A lysine at the end of a hydrophobic strand marked the binding site on this target, a universal stress protein family member from Actinomycetes.

Target sequence: MAIAVGFTTKPEGQAALSTAVSEARLRNLSIVAVVPEDADLEAARTQLAESGVPHEVRPCQDLQPLADALLELAETSTVEFIVIGLRRRTPVGKLLLGSNAQRILLDAPCPVVAVKARTDG

Starting 81-residue minibinder: MSAAETRRIIRAIRAAKRAVRRGEDGIVPIGANEDMVARSVENEYAIIWRGGRTVEPTRSYNLDADDIIDIFSVFENRLLQ

Backbone model:
């Protein structure tokens, strides 16, 4: 049984991974981290290794959007829930959600937990 | 989805936004065993999309009521198109 998480080194990706680690420990679950940027793979591997949580790190296929990779994972394997990271926007800006977050929230076949990152990253 | 069902969901989103403005849980029943739920946890929120089975948040996820209202508004606006 696994938590699926989308990871980047941006503040929202870091918040998502930190939340996924905390939840996996509390629930005795593993993590599947999907990493859309190849440059972020080593950071994901290092942070997850330091966490002590059983895990798998998967790159996205070429040009595959993060949302597609996470949704496919949740549809084809046993995922307890997805964790996504969000950046705060002002109400005037209206874009709390990017297209990946919108698609995951609308289309996921499992629960989705959203966590807000700090905006100073 | 029918026009009547769309209007029902829009009303449910609006009711959920009103509940969140009061500091309560926001619950949007989408269909059989499908809900979008914003759970109040201490002074913050966790958002969980799932009908039929619910992941109970163990702590806040750093979302405030304005964040939840904006998320629900994205879904409302999509249905109004």
């Amino acid at each position: 049984m696994a938590i699926a998480v989308g990871f980047t080194t941006k503040p929202e990706g870091q918040a998502a991974l930190s939340t996924a680690v905390s939840e996996a420990r509390l629930r005795n679950l593993s993590i599947v981290a999907v990493v859309p940027e190849d440059a972020d793979l080593e950071a994901a591997r290092t942070q997850l290794a330091e966490s002590g949580v059983p895990h798998e790190v998967r790159p996205c296929q070429d040009l595959q959007p993060l949302a597609d990779a996470l949704l496919e994972l949740a549809e084809t394997s046993t995922v307890e829930f997805i964790v996504i990271g969000l950046r705060r926007r002002t109400p005037v800006g209206k874009l709390l959600l990017g297209s990946n977050a919108q698609r995951i929230l609308l289309d996921a076949p499992c629960p989705v937990v959203a966590v807000k990152a700090r905006t100073d990253g | 989805m029918s026009a009547a069902e769309t209007r029902r969901i829009i009303r449910a989103i609006r009711a959920a936004k009103r509940a969140v403005r009061r500091g309560e849980d926001g619950i949007v029943p989408i269909g059989a065993n499908e809900d979008m739920v914003a759970r109040s946890v201490e002074n913050e929120y966790a958002i969980i999309w799932r009908g039929g089975r619910t992941v109970e948040p163990t702590r806040s996820y750093n979302l405030d009521a304005d964040d939840i209202i904006d998320i629900f508004s994205v879904f409302e606006n999509r249905l109004l198109q």

The binder initially met that lysine, Lys116, with Tyr61, Asn62, Leu63 and Asp67. Its loop also reached target Glu23 and Phe81, while its second helix covered target Leu105 and Leu106. All structures and binding effects here came from prediction, not experiment.

The first variant, I48F with Y61L, ranked level with the start. Binder position 48 stayed at the margin of the interface. Leu61 lost the tyrosine's contacts with target Thr19 and Glu23, but still lay against Val113 and Val115 and kept the backbone hydrogen bond to Lys116, which may have sufficed.

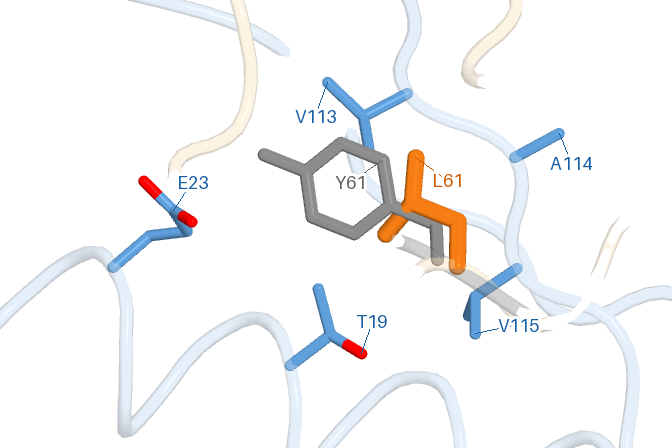
Y61L beside target Thr19, Glu23, Val113 and Val115, with the old side chain gray, the new one orange and target residues blue. Each close-up shows one of several predicted models, with close polar atoms joined by dashes; the text goes by what most predictions agree on, which may be fewer bonds.

E56W was predicted to be neutral. This loop residue bonded to target Arg27 through its backbone, which tryptophan could offer just as glutamate did.

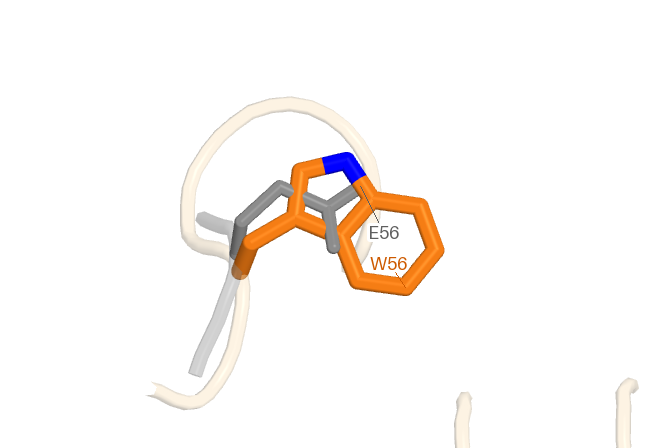
E56W, with no target residue near enough to be drawn.

D66I left the ranking unchanged. Asp66, in the binder's second helix, had no stable partner, and isoleucine only grazed target Arg89.

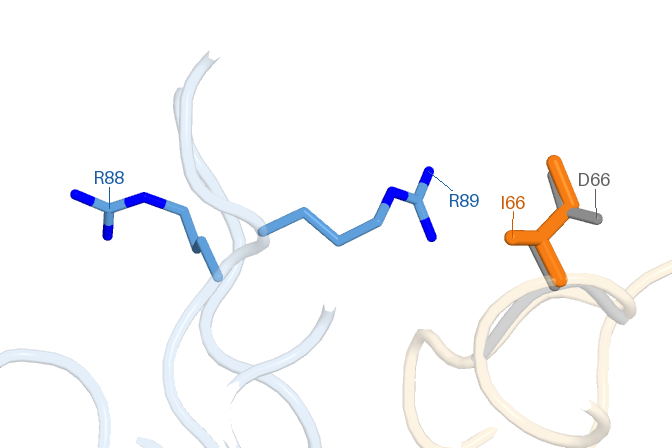
D66I near target Arg88 and Arg89.

The loop substitution N62Y ranked alongside the start. Tyrosine gave up the asparagine's hydrogen bond to the target Lys116 backbone but rested against both Lys116 and Arg118, perhaps an even trade.

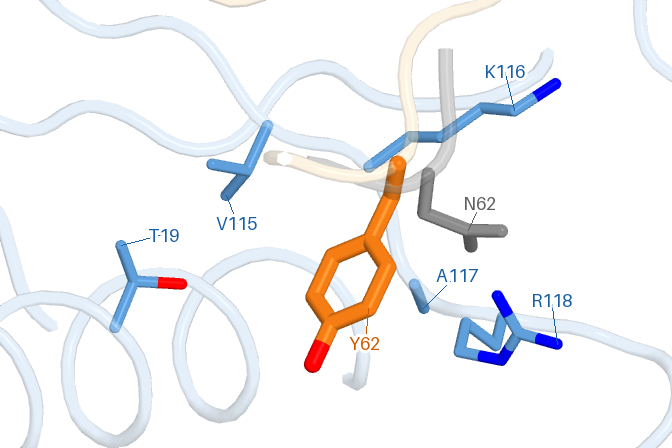
N62Y with target Lys116, Ala117 and Arg118.

For V55M, the prediction was neutral. Binder Val55 sat on target Phe81 and Pro111, and the longer methionine also reached Arg27 and Val113, without evident benefit.

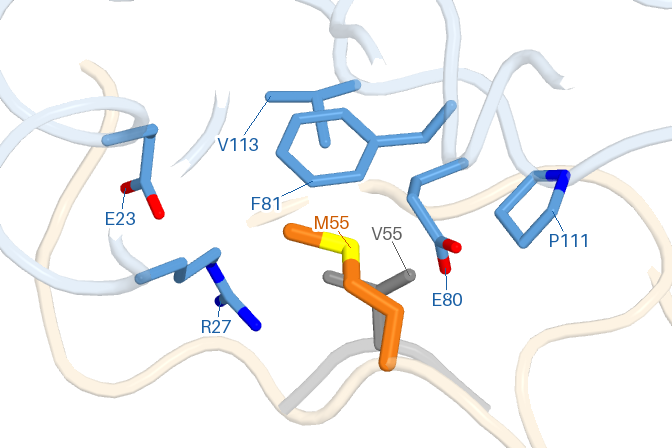
V55M among target Arg27, Phe81, Pro111 and Val113.

Y61F ranked neither higher nor lower. Removing the hydroxyl cost the hydrogen bond to target Glu23, but the ring stayed against Thr19, Val113 and Val115, suggesting that the hydroxyl was dispensable here.

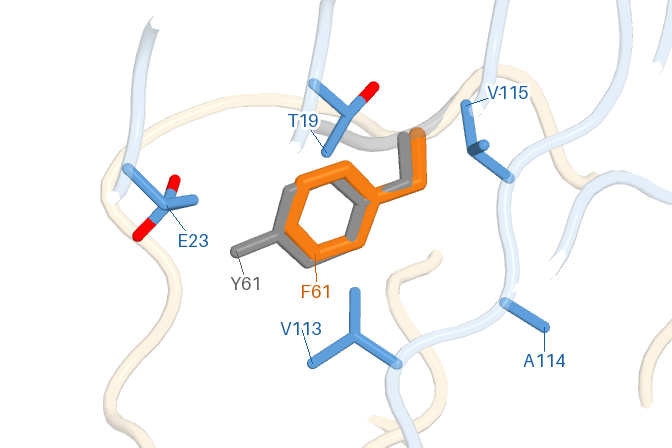
Y61F beside target Thr19, Glu23, Val113 and Val115.

Combining V55M with D64E was predicted to be neutral, so the start remained the current lead. Methionine again reached target Arg27, while Glu64, like the aspartate, only brushed target Lys116. The salt bridge from binder Arg53 to target Glu80 disappeared at no apparent cost.

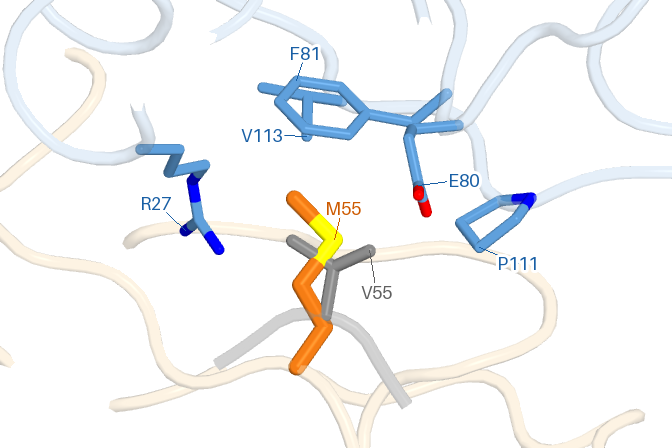
V55M with target Arg27, Glu80, Phe81 and Pro111.

The variant carrying R50F and T58I ranked lower. Neither residue at binder position 50 held a steady contact. Ile58 lay against target Val113, abandoning the threonine's hydrogen bond to Glu23 and its contact with Leu26, and binder Tyr61 lost hold of Thr19 and Glu23. A looser fit to this target helix was a plausible cause, though neither substitution was tested alone.

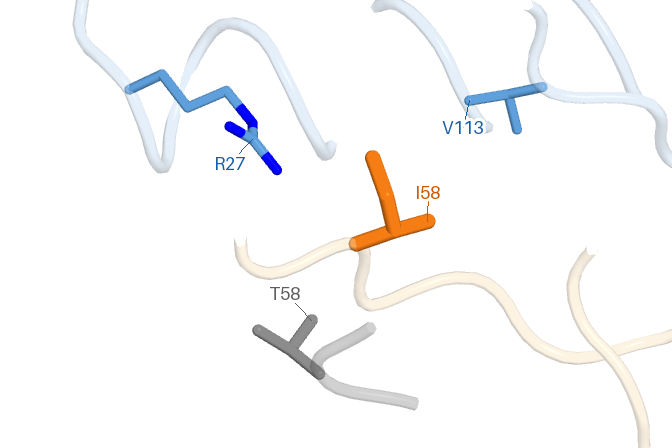
T58I near target Arg27 and Val113, with the old binder overlaid on the new pose.

R59Q ranked far higher and became the current lead. The loop arginine had only skimmed target Ser22 and Glu23, whereas glutamine formed a hydrogen bond to Glu23. Its shorter side chain may have fitted this helix more readily, although one bond hardly explained so large a gain.

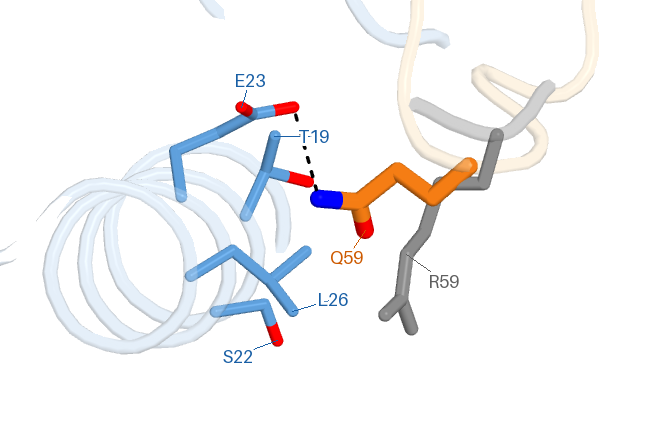
R59Q facing target Thr19, Ser22, Glu23 and Leu26.

On that background, N62Q with D66Y was predicted to be strongly deleterious. In the current lead, binder Asn62 hydrogen-bonded to target Lys116, Ala117 and Arg118, but glutamine retained only packing and a backbone bond with Lys116. Tyr66 lost the bond that the Asp66 backbone now made to target Arg89, and binder Ser60 released Arg118. The thinner polar network probably mattered, but either substitution could have been responsible.

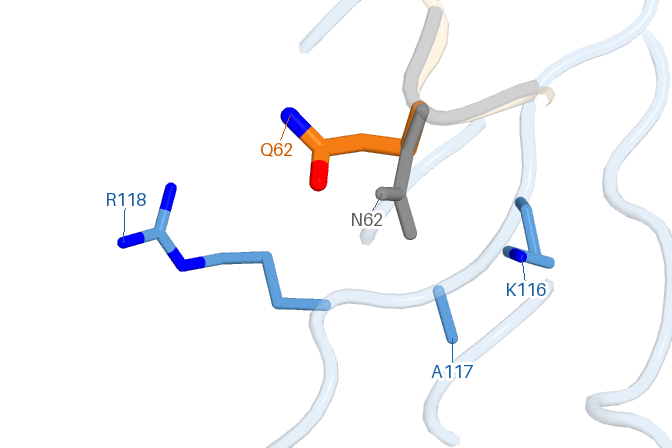
N62Q beside target Lys116, Ala117 and Arg118.

Together, V55I and F75Y ranked lower than the current lead. Ile55 kept target Phe81 and Pro111 but lost Val113. On the binder's second helix, Tyr75 kept target Leu105 and Leu106 but lost Leu97 and Gln102. Either a bulkier branched residue in the loop or a hydroxyl in this leucine-rich patch may have fitted poorly.

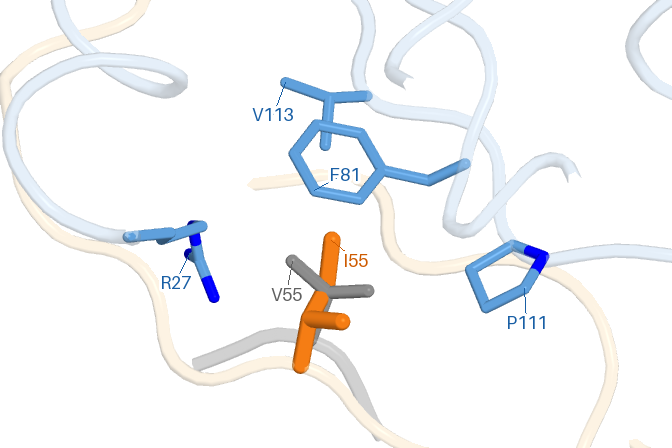
V55I among target Arg27, Phe81, Pro111 and Val113.

Pairing W49M with Y61F was predicted to be deleterious. In the binder's third strand, Met49 preserved backbone pairing with target Val112 but lost the tryptophan's packing there and its hydrogen bond to the Leu105 backbone. Phe61 again lacked the bond to target Glu23. The earlier neutrality of Y61F pointed toward W49M, although the background had since changed.

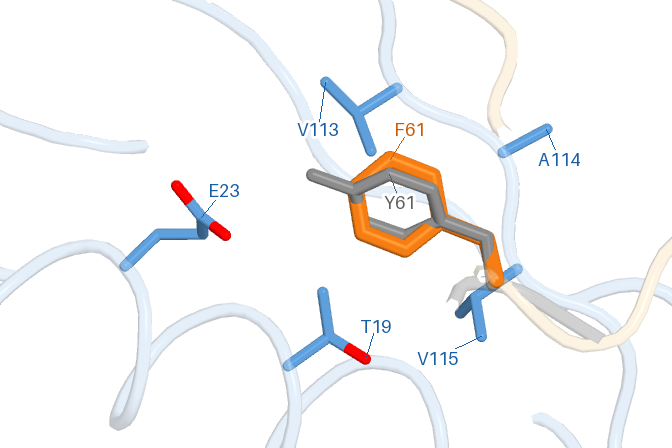
Y61F with target Thr19, Glu23, Val113 and Val115.

With M36A and L80A, the design ranked far higher, and both joined R59Q in the current lead. Met36, in the binder's second strand, had only grazed target Leu106, while Leu80, in its second helix, had no lasting contact. Neither alanine engaged the target. However, the third strand shifted register: binder Ile48 replaced Trp49 in pairing with target Val112 and touching Leu105, and binder Ile47 moved from Ala114 to Val113. Removing bulk may have allowed this rearrangement, but neither substitution could be credited individually.

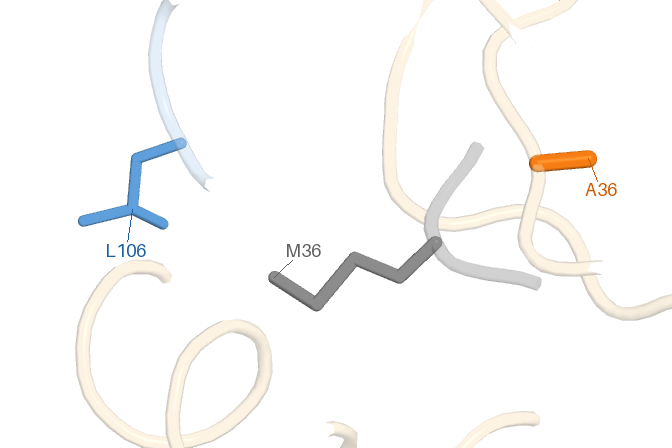
M36A near target Leu106.

N62G ranked far lower. Glycine lost the asparagine's hydrogen bond to the target Lys116 backbone and nearly all its packing there, while binder Ile47 and Arg53 also lost contacts. Since tyrosine had been tolerated earlier without that bond, lost packing or added loop flexibility seemed the likelier cause.

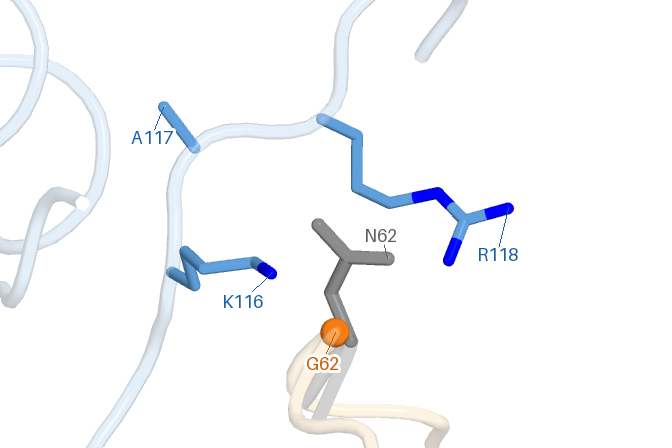
N62G beside target Lys116, Ala117 and Arg118.

The prediction for T58K was strongly deleterious. Lysine lay along target Leu26 and Arg27 and, despite its complementary charge, did not replace the threonine's hydrogen bond to Glu23. As with the variant containing T58I, this suggested that a short hydroxyl-bearing side chain suited the position.

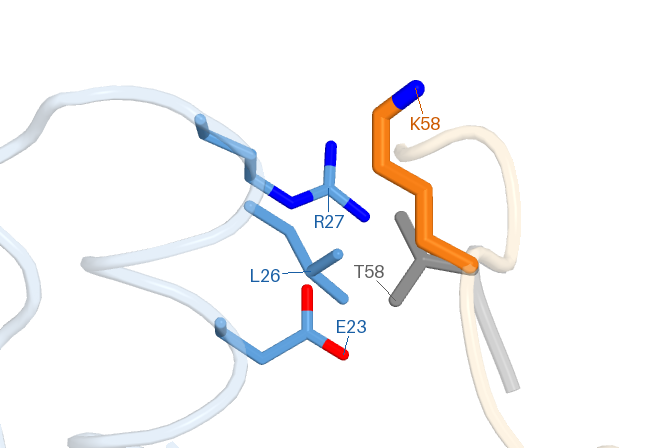
T58K facing target Glu23, Leu26 and Arg27.

R39F with Q59R ranked about the same as the current lead and was not kept. Position 39, in the binder's second strand, had no steady partner before or after. Restoring Arg59 removed the glutamine's hydrogen bonds to target Ser22 and Glu23. The contacts did not explain why undoing a large gain cost nothing apparent; the rearranged interface or R39F may have compensated.

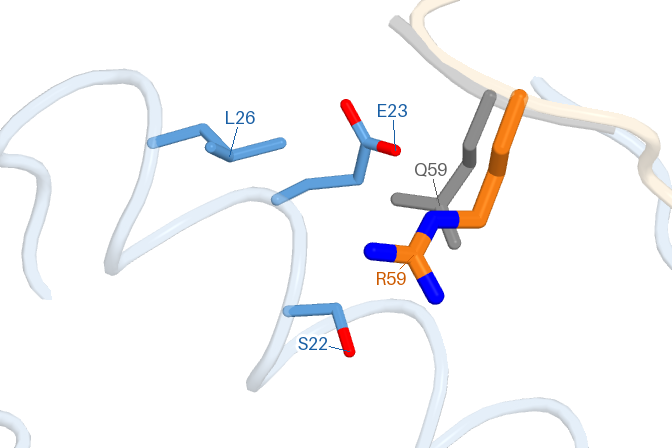
Q59R near target Ser22, Glu23 and Leu26.

The best design carried M36A, R59Q and L80A. It ranked far higher than the start, and its interface was predicted with confidence.

Final sequence: MSAAETRRIIRAIRAAKRAVRRGEDGIVPIGANEDAVARSVENEYAIIWRGGRTVEPTQSYNLDADDIIDIFSVFENRLAQ

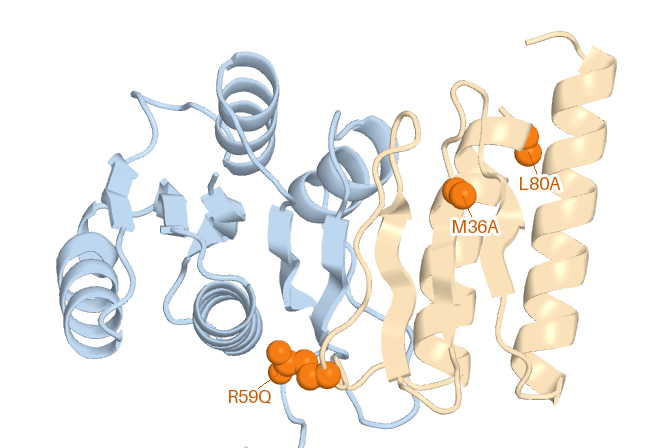
The final complex, with the target pale blue, the binder pale orange and the M36A, R59Q and L80A side chains as orange spheres.

Overall, the predictions favored a binder that paired its backbone with target Val112 and Lys116, through Ile48 and Tyr61, and covered that strand and its surroundings with hydrophobic side chains at positions 47, 48, 55, 61 and 63. Binder Val74 and Phe75 covered the target's Leu105–Leu106 patch. Around this core, binder Arg50 and Arg53 bonded to the target backbone, and Asp64 and Asp67 formed salt bridges with target Arg88 and Lys116.

In the binder loop, the predictions favored compact polar residues: Thr58 facing target Glu23 and Asn62 facing Lys116, with Gln59 helpful in at least one background. They also favored the alanine pair at 36 and 80, outside the interface. Lysine at 58 and glycine at 62 were the clearest choices to avoid, along with the pairs N62Q/D66Y, R50F/T58I, V55I/F75Y and W49M/Y61F. Simply enlarging the side chain at 55, 56 or 62 brought no predicted gain.